# A nanobody against a RelE/ParE family toxin

The target is a type II toxin-antitoxin system RelE/ParE family toxin from Endomicrobium trichonymphae.

Target sequence: MRIFKTKRFGKLARKASITDTALKEAAGQVENFTDLGGDVYKLRFARDGEGKSGGYRFILFFRQGDKLILKYLFSKSNRANIKDDELKEFKDDAKTMLSLTNEQIEVQKKLCYLKELL

Starting nanobody, numbered sequentially along the chain: QVQLQESGGGLVQAGGSLRLSCAASERAYLVLAWGWFRQGPGKEREFAAAIDLLTDSTYYADSVKGRFTISRDNDKNTVYLQMNSLKPDDTAVYYCAAAVRSVDSDTLRASDFDYWGQGTQVTVSS

Predicted starting complex, target first:
């Protein structure tokens, strides 16, 4: 399974001091994903040394046996949840981004809009 | 749903230079190639330049080779056309175009591109 983060997610993760290693570990814990419909999932994340109640929420696009795309994150101190209209936009994005061809993915990596977590 | 917006057009004297820019929406992740086309007075829209995003190969119409350079911004969905040694015959509306397929031909047509900008006017005076 290939795991990616968007440029926006990468900026947010850097601000939150969340490493690619931590992201890859969290992305491997599929049993912890909350299904929001349309291949969109939510995941709770806490850094080492922080309690789970003080952590972050990831929005990700996931199709089992294929790929996972880390799209957005927020802290609970900044917002309680995403709005319904934001979720609709995420579902539209998931439909497109999970259906990208390998050539389209390689272009997005070359342009630095996606980064693959190795 | 790729939206394209050109800028940088204007009036310039023969022998002068202009740099055109084309910015794409966030949904440009489908794009595999960028192109520039132009339409002179009373003429059909014609190919000027293209870049394949997978290979970074560039392609030019014979009429602009050596004078025009297509390039892209590595960290943005922006493509540029540097136009040097401009001639009155270069007067046209210039259109940015995007394709959801790779380009590997020295002959490109408008039908090879899927999304289009509204165009920017370039006028080259004598």
């Amino acid at each position: 399974m290939r795991i990616f983060k968007t440029k926006r997610f990468g900026k947010l993760a850097r601000k939150a001091s969340i490493t690619d290693t931590a992201l890859k570990e969290a992305a491997g814990q599929v049993e912890n994903f909350t299904d929001l419909g349309g291949d969109v999932y939510k995941l709770r994340f806490a850094r080492d040394g922080e309690g789970k109640s003080g952590g972050y929420r990831f929005i990700l696009f996931f199709r089992q046996g294929d790929k996972l795309i880390l799209k957005y994150l927020f802290s609970k101190s900044n917002r309680a949840n995403i709005k319904d209209d934001e979720l609709k936009e995420f579902k539209d994005d998931a439909k497109t981004m999970l259906s990208l061809t390998n050539e389209q993915i390689e272009v997005q990596k070359k342009l630095c809009y996606l980064k693959e977590l190795l | 749903q790729v939206q394209l917006q050109e800028s940088g057009g204007g009036l310039v004297q023969a022998g002068g230079s202009l740099r055109l820019s084309c910015a794409a929406s966030e949904r440009a992740y489908l794009v595999l190639a960028w192109g520039w086309f132009r339409q002179g007075p009373g003429k059909e829209r014609e190919f000027a330049a293209a870049i394949d995003l997978l290979t970074d190969s560039t392609y030019y119409a014979d009429s602009v080779k050596g004078r025009f350079t297509i390039s892209r911004d590595n960290d943005k969905n922006t493509v540029y056309l540097q136009m040097n040694s401009l001639k009155p015959d270069d007067t046209a509306v210039y259109y940015c175009a995007a394709a959801v397929r790779s380009v590997d031909s020295d002959t490109l047509r408008a039908s090879d591109f899927d999304y289009w900008g509204q165009g920017t006017q370039v006028t080259v005076s004598s």

Every structure and binding outcome here is a computed prediction, and none has been measured.

## CDR2 and the edge of CDR1

The first candidate carries L54Q in the binder's CDR2, and its predicted binding is weaker than that of the starting design, its parent. L54 rests against E103 and V107 on a target helix, and its backbone hydrogen-bonds to the target's K110. With glutamine, the model finds no reliable pose. A polar amide is probably a poor cover for the valine's hydrophobic surface.

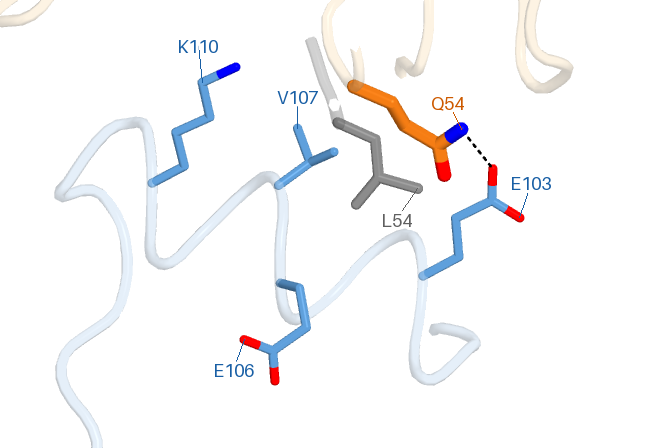
L54Q beside target residues E103, E106, V107 and K110, with the old side chain gray, the new one orange and the target blue. Throughout, dashed lines are the polar contacts of just the one model drawn; a bond that most other predictions lack is treated as absent in the text.

W34Y, in CDR1, leaves predicted binding about the same. Neither aromatic residue keeps a steady contact with the target, so the interface has little to gain or lose. The parent is kept.

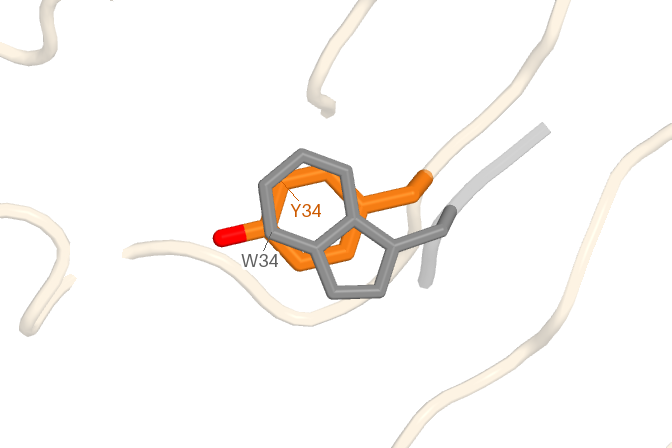
W34Y, with no target residue close enough to draw.

With L53W in CDR2, the nanobody is far less likely to bind, by the model. Like its neighbor, L53 lies against the target's V107 and makes a backbone hydrogen bond to K110. The tryptophan version cannot be placed with confidence, perhaps because its rigid double ring is too large for the space.

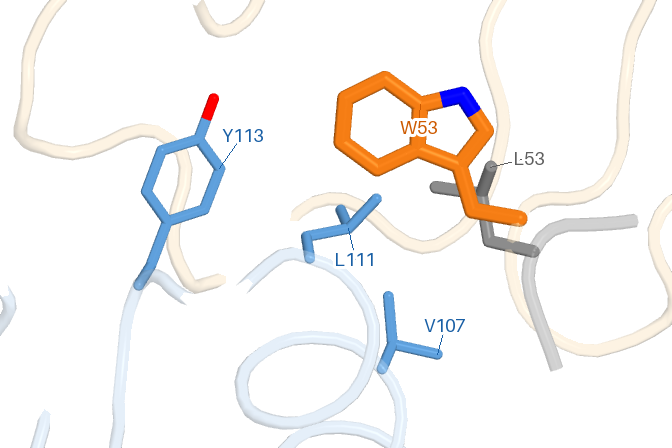
L53W near target residues V107, L111 and Y113.

## CDR1 along the target's helices

The CDR1 edits R27L/Y29V/L32R have a strongly negative predicted effect. In the parent, R27 only grazes the target's D93 and T96, Y29 lies across T96, L100 and Q108, and L32 sits against E103, Q104 and V107. No dependable pose remains after the edits. Shrinking the aromatic residue or putting a charge beside the target's valine could each be costly, but their effects cannot be separated here.

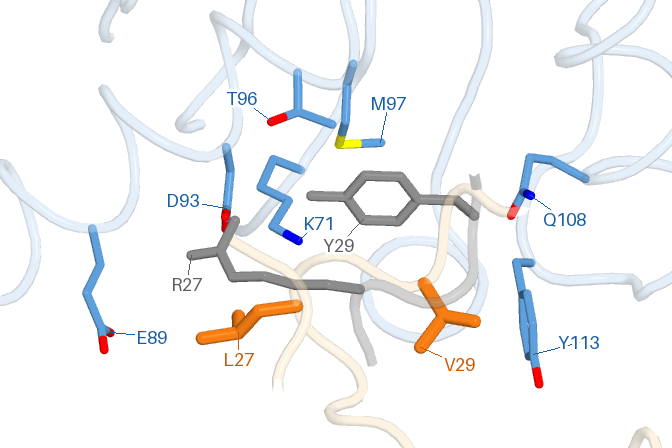
Y29V and R27L, with target residues including D93, T96, M97 and Q108.

L32M alone gives stronger predicted binding and becomes the new parent. Methionine touches the same target residues as leucine, E103, Q104 and V107, while the binder's Y29 loses contact with T96. The contacts do not explain the gain, though a flexible, unbranched side chain may settle more comfortably against the helix.

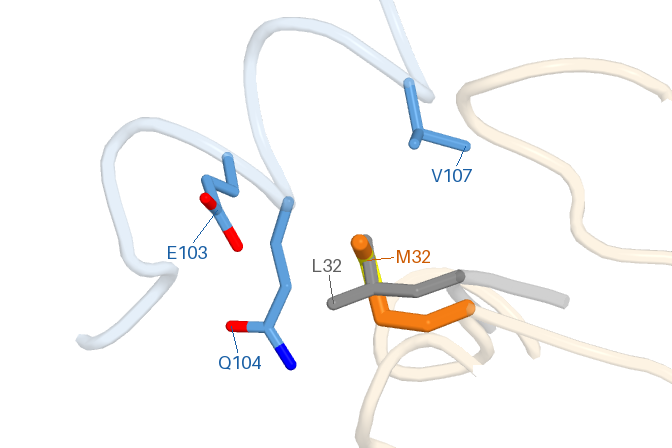
L32M against target residues E103, Q104 and V107.

Next comes Y29W/L30Q/S102R, which is more likely to bind than its parent, by the model. W29 keeps tyrosine's contacts with the target's M97, L100 and Q108, including the backbone hydrogen bond to Q108, and also reaches T6, T96, Y113 and L114. Q30 stays against the target's T96 but lacks leucine's backbone bond to Q104. In CDR3, R102 just brushes the target's E103, where serine had no steady contact.

Elsewhere, the binder's A28 gains a backbone hydrogen bond to Q108, and its R27 loses a salt bridge to D93. Tryptophan's broad reach over a largely hydrophobic patch is a plausible source of the gain, but no candidate tests it alone. All three edits carry forward.

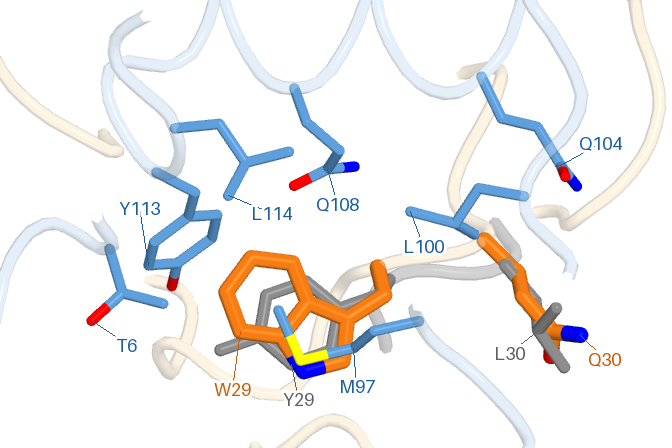
Y29W and L30Q among target residues T6, M97, L100, Q104, Q108, Y113 and L114.

## Around the target's V107 and K110

Predicted binding is weaker for Q30P/L54M/T55S. P30 retains the contact with the target's T96 and adds a backbone hydrogen bond to Q104. M54 touches the target's V107 as well as E103, but lacks leucine's backbone bond to K110, and S55 gives up threonine's faint touch on that lysine. A looser hold on K110 may matter, as may proline's constraint on CDR1.

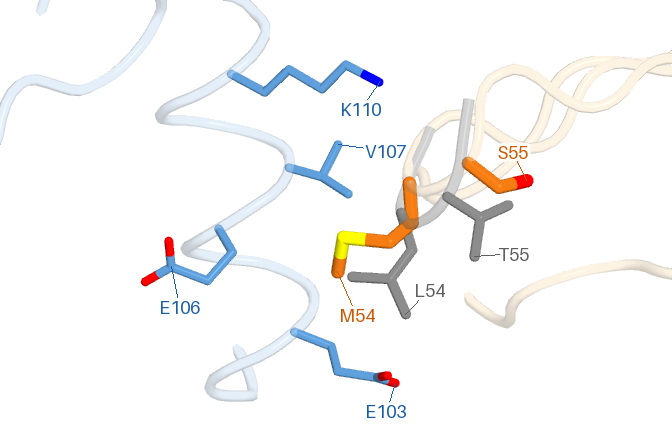
L54M and T55S near target residues E103, E106, V107 and K110.

L54I makes no real difference to predicted binding, and the parent stays. Isoleucine preserves the contact with the target's E103 and the backbone bond to K110, and it also touches V107. Set beside the glutamine result, this suggests that position 54 suits a hydrophobic side chain of leucine's size, with some freedom in its branching.

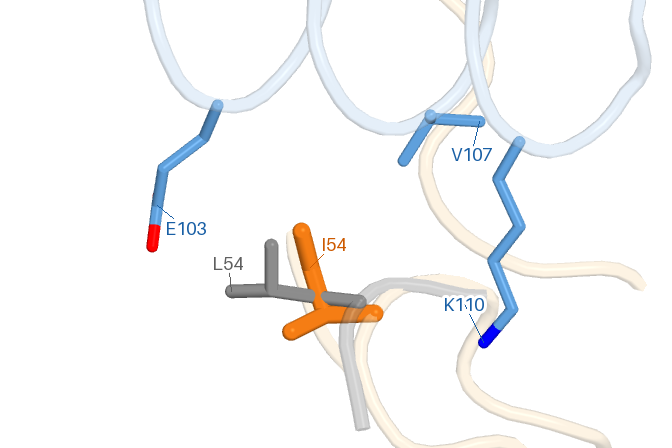
L54I next to target residues E103, V107 and K110.

For R27S/V31I/L53R, the predicted effect is sharply negative, and the model cannot settle on a pose. In this parent, R27 forms a salt bridge with the target's E89, V31 skims V107 and Q108, and L53 nestles against V107 and L111. Arginine at 53 would bring a positive charge to a greasy patch near the target's lysines. That is a reasonable suspect, although the other edits may contribute.

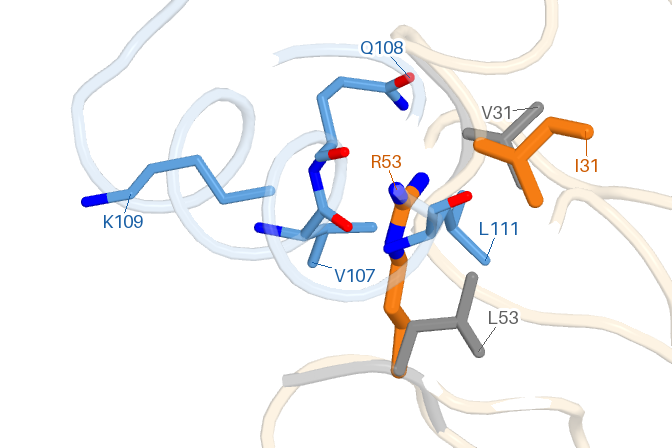
L53R and V31I, laid onto the parent's pose, near target residues V107, Q108, K109 and L111.

L53W returns on the current parent, and predicted binding is weaker. This time there is a pose, in which tryptophan keeps leucine's contacts with the target's V107 and L111 and the backbone bond to K110. The contacts show no cause for the loss, but a penalty in both backgrounds suggests that the ring fits poorly.

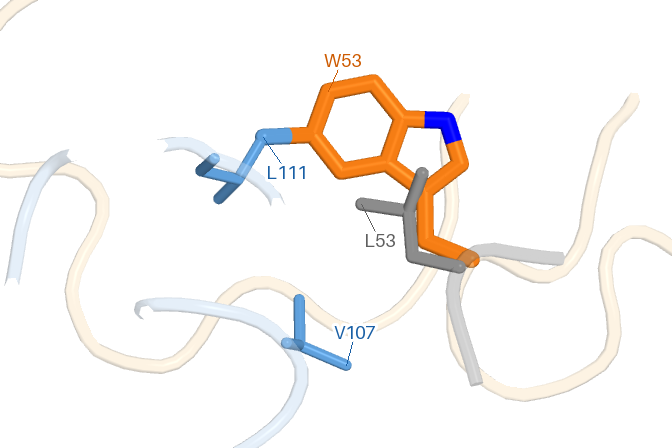
L53W against target residues V107 and L111.

Another CDR2 candidate, D56Y, is less likely to bind, by the model. D56 only lightly touches the target's K110 in this parent, though the two form a salt bridge in the starting design. Tyrosine grazes K110 and L111, while the binder's L53 loses its backbone bond to K110 and the framework residue R72 no longer lies near that lysine. Separating those like charges might be expected to help, but it apparently does not make up for losing the aspartate.

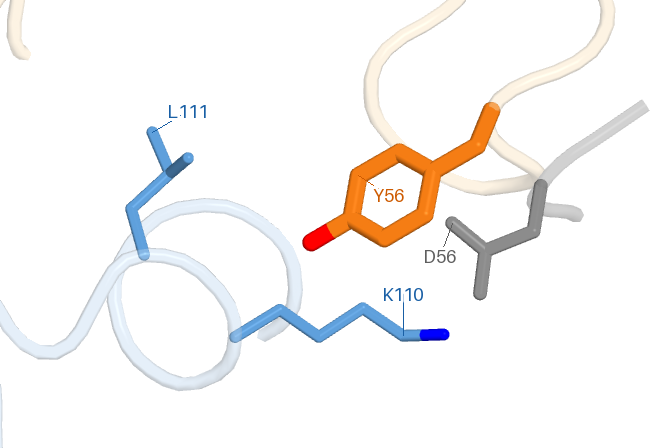
D56Y beside target residues K110 and L111.

## Both loops on the target's E103–L111 helix

M32F makes predicted binding much weaker. Phenylalanine meets the same target residues as methionine, E103, Q104 and V107, so the contacts alone do not account for the drop. Leucine, methionine and phenylalanine are all hydrophobic, which points toward shape: a stiff, flat ring may be unable to follow the helix surface as a flexible chain can.

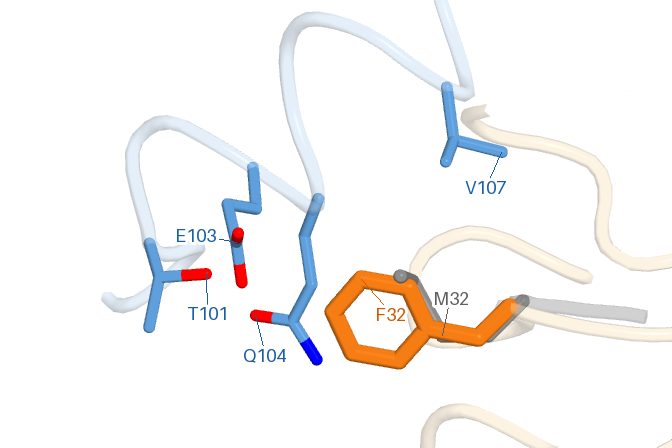
M32F with target residues T101, E103, Q104 and V107.

The predicted effect of L53M is neutral, so leucine remains. Methionine reproduces the contacts with the target's V107 and L111 and the backbone bond to K110, although the binder's A28 loses its bond to Q108. Position 53 seems to accept a medium-sized hydrophobic chain more readily than a bulky ring.

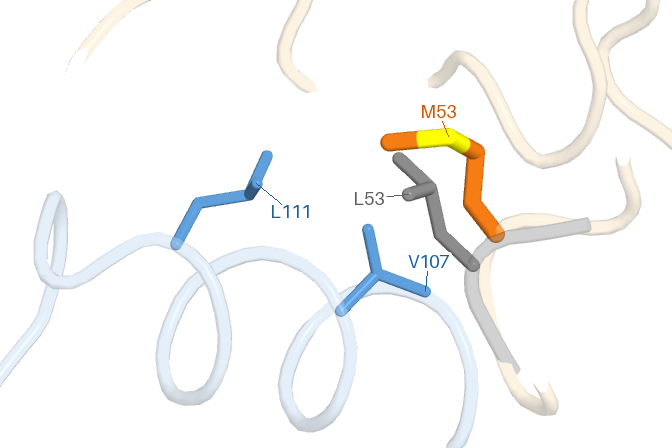
L53M against target residues V107 and L111.

With D56L, predicted binding is weaker. Leucine has no steady target contact, and the knock-on changes match those of tyrosine: the binder's L53 loses its backbone bond to the target's K110, and R72 is no longer near it. Two differently shaped, uncharged replacements give the same result, suggesting that aspartate's negative charge helps hold the lysine against CDR2.

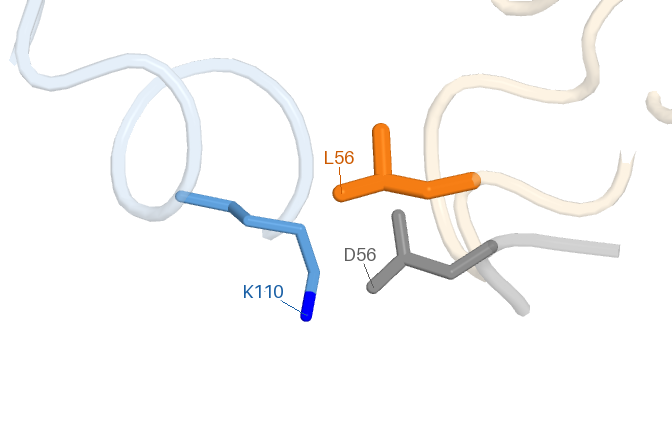
D56L near the target's K110.

V31L, in CDR1, has a positive predicted effect, and this candidate becomes the parent. Valine skims the target's V107 and Q108, whereas leucine skims only V107, and the binder's A28 loses its backbone bond to Q108. Nothing in these contacts explains an improvement. Leucine may instead support the loop's own conformation.

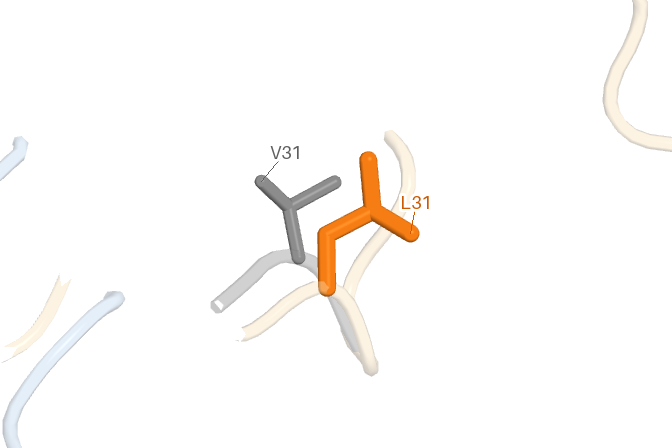
V31L, with no target residue close enough to draw.

## CDR3 and its neighbors

R27M/L54F/R102G is much less likely to bind, by the model, and yields no trustworthy pose. In the parent, R27 leans on the target's Y113, L54 covers E103, E106 and V107, and R102 forms a salt bridge with E103. Glycine cannot make that bridge, and phenylalanine may crowd the helix, but the loss cannot be assigned to one edit.

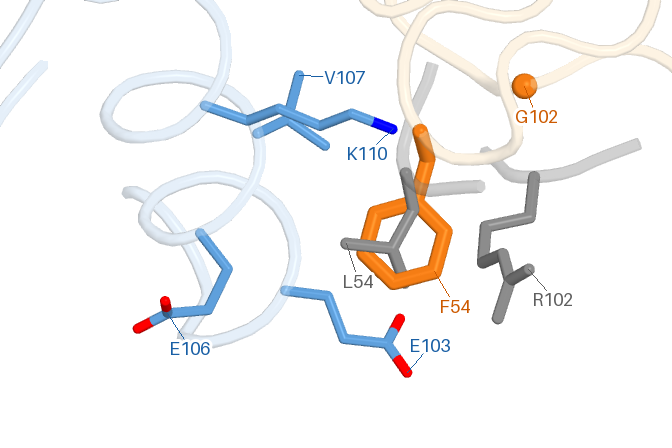
L54F and R102G around target residues E103, E106, V107 and K110.

Predicted binding is essentially unchanged by A110P in the binder's CDR3. Neither alanine nor proline makes steady contact with the target. The binder's R27 picks up a hydrogen bond to the target's Q108 without evident benefit, and the edit is not kept.

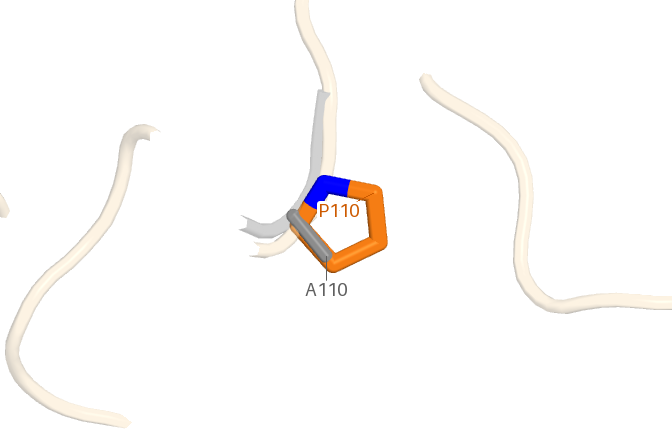
A110P, with no target residue close enough to draw.

For L31N/L53Q/R102T, predicted binding is far weaker, and the model offers no convincing placement. The parent's L31 grazes the target's V107, its L53 presses on that valine, and its R102 pairs with E103. The edits make both leucines polar and remove the complementary charge, any of which could contribute.

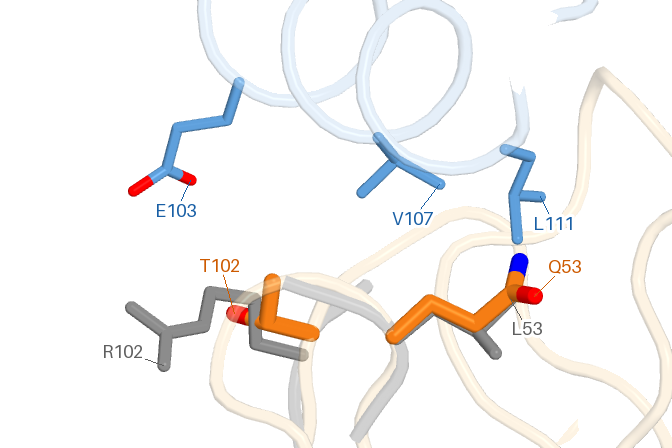
L31N's companion edits L53Q and R102T, laid onto the parent's pose, near target residues E103, V107 and L111.

## The whole interface

The best design overall is the V31L candidate, which carries Y29W/L30Q/V31L/L32M/S102R relative to the start. Its predicted binding is far stronger than the starting nanobody's, and its interface is modelled with confidence.

Final sequence: QVQLQESGGGLVQAGGSLRLSCAASERAWQLMAWGWFRQGPGKEREFAAAIDLLTDSTYYADSVKGRFTISRDNDKNTVYLQMNSLKPDDTAVYYCAAAVRRVDSDTLRASDFDYWGQGTQVTVSS

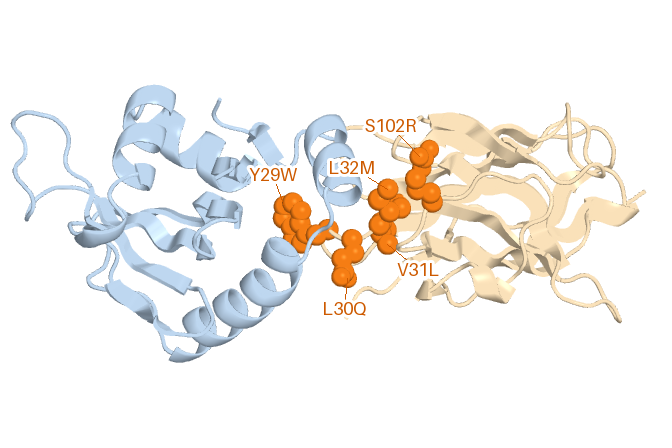
The final complex, with the target pale blue, the binder pale orange and the side chains that differ from the start as orange spheres.

The predictions favor a binder that covers the target's V107 with medium-sized hydrophobic side chains. Methionine is the best residue tried at binder position 32. Leucine or methionine suits 53, and leucine or isoleucine suits 54, with both backbones hydrogen-bonding to the target's K110. Leucine is preferred to valine at 31, despite little direct contact.

Beside that core, the favored design spreads W29 over the target's T96, M97, L100, Q108, Y113 and L114, with Q30 against T96 and Q104. Complementary charges line the edges. The binder's D56 pairs with the target's K110, R102 with E103, and the framework's D75 with K7. Of these charges only D56 is tested alone, and the support for W29, Q30 and R102 comes from their arrival together.

The predictions argue against phenylalanine at binder position 32, tryptophan at 53, glutamine at 54 and hydrophobic replacements for D56. Polar or charged residues at 32 and 53 also look unfavorable, though they appear only alongside other edits. The changes tried at 34 and 110, away from the contact surface, make little predicted difference.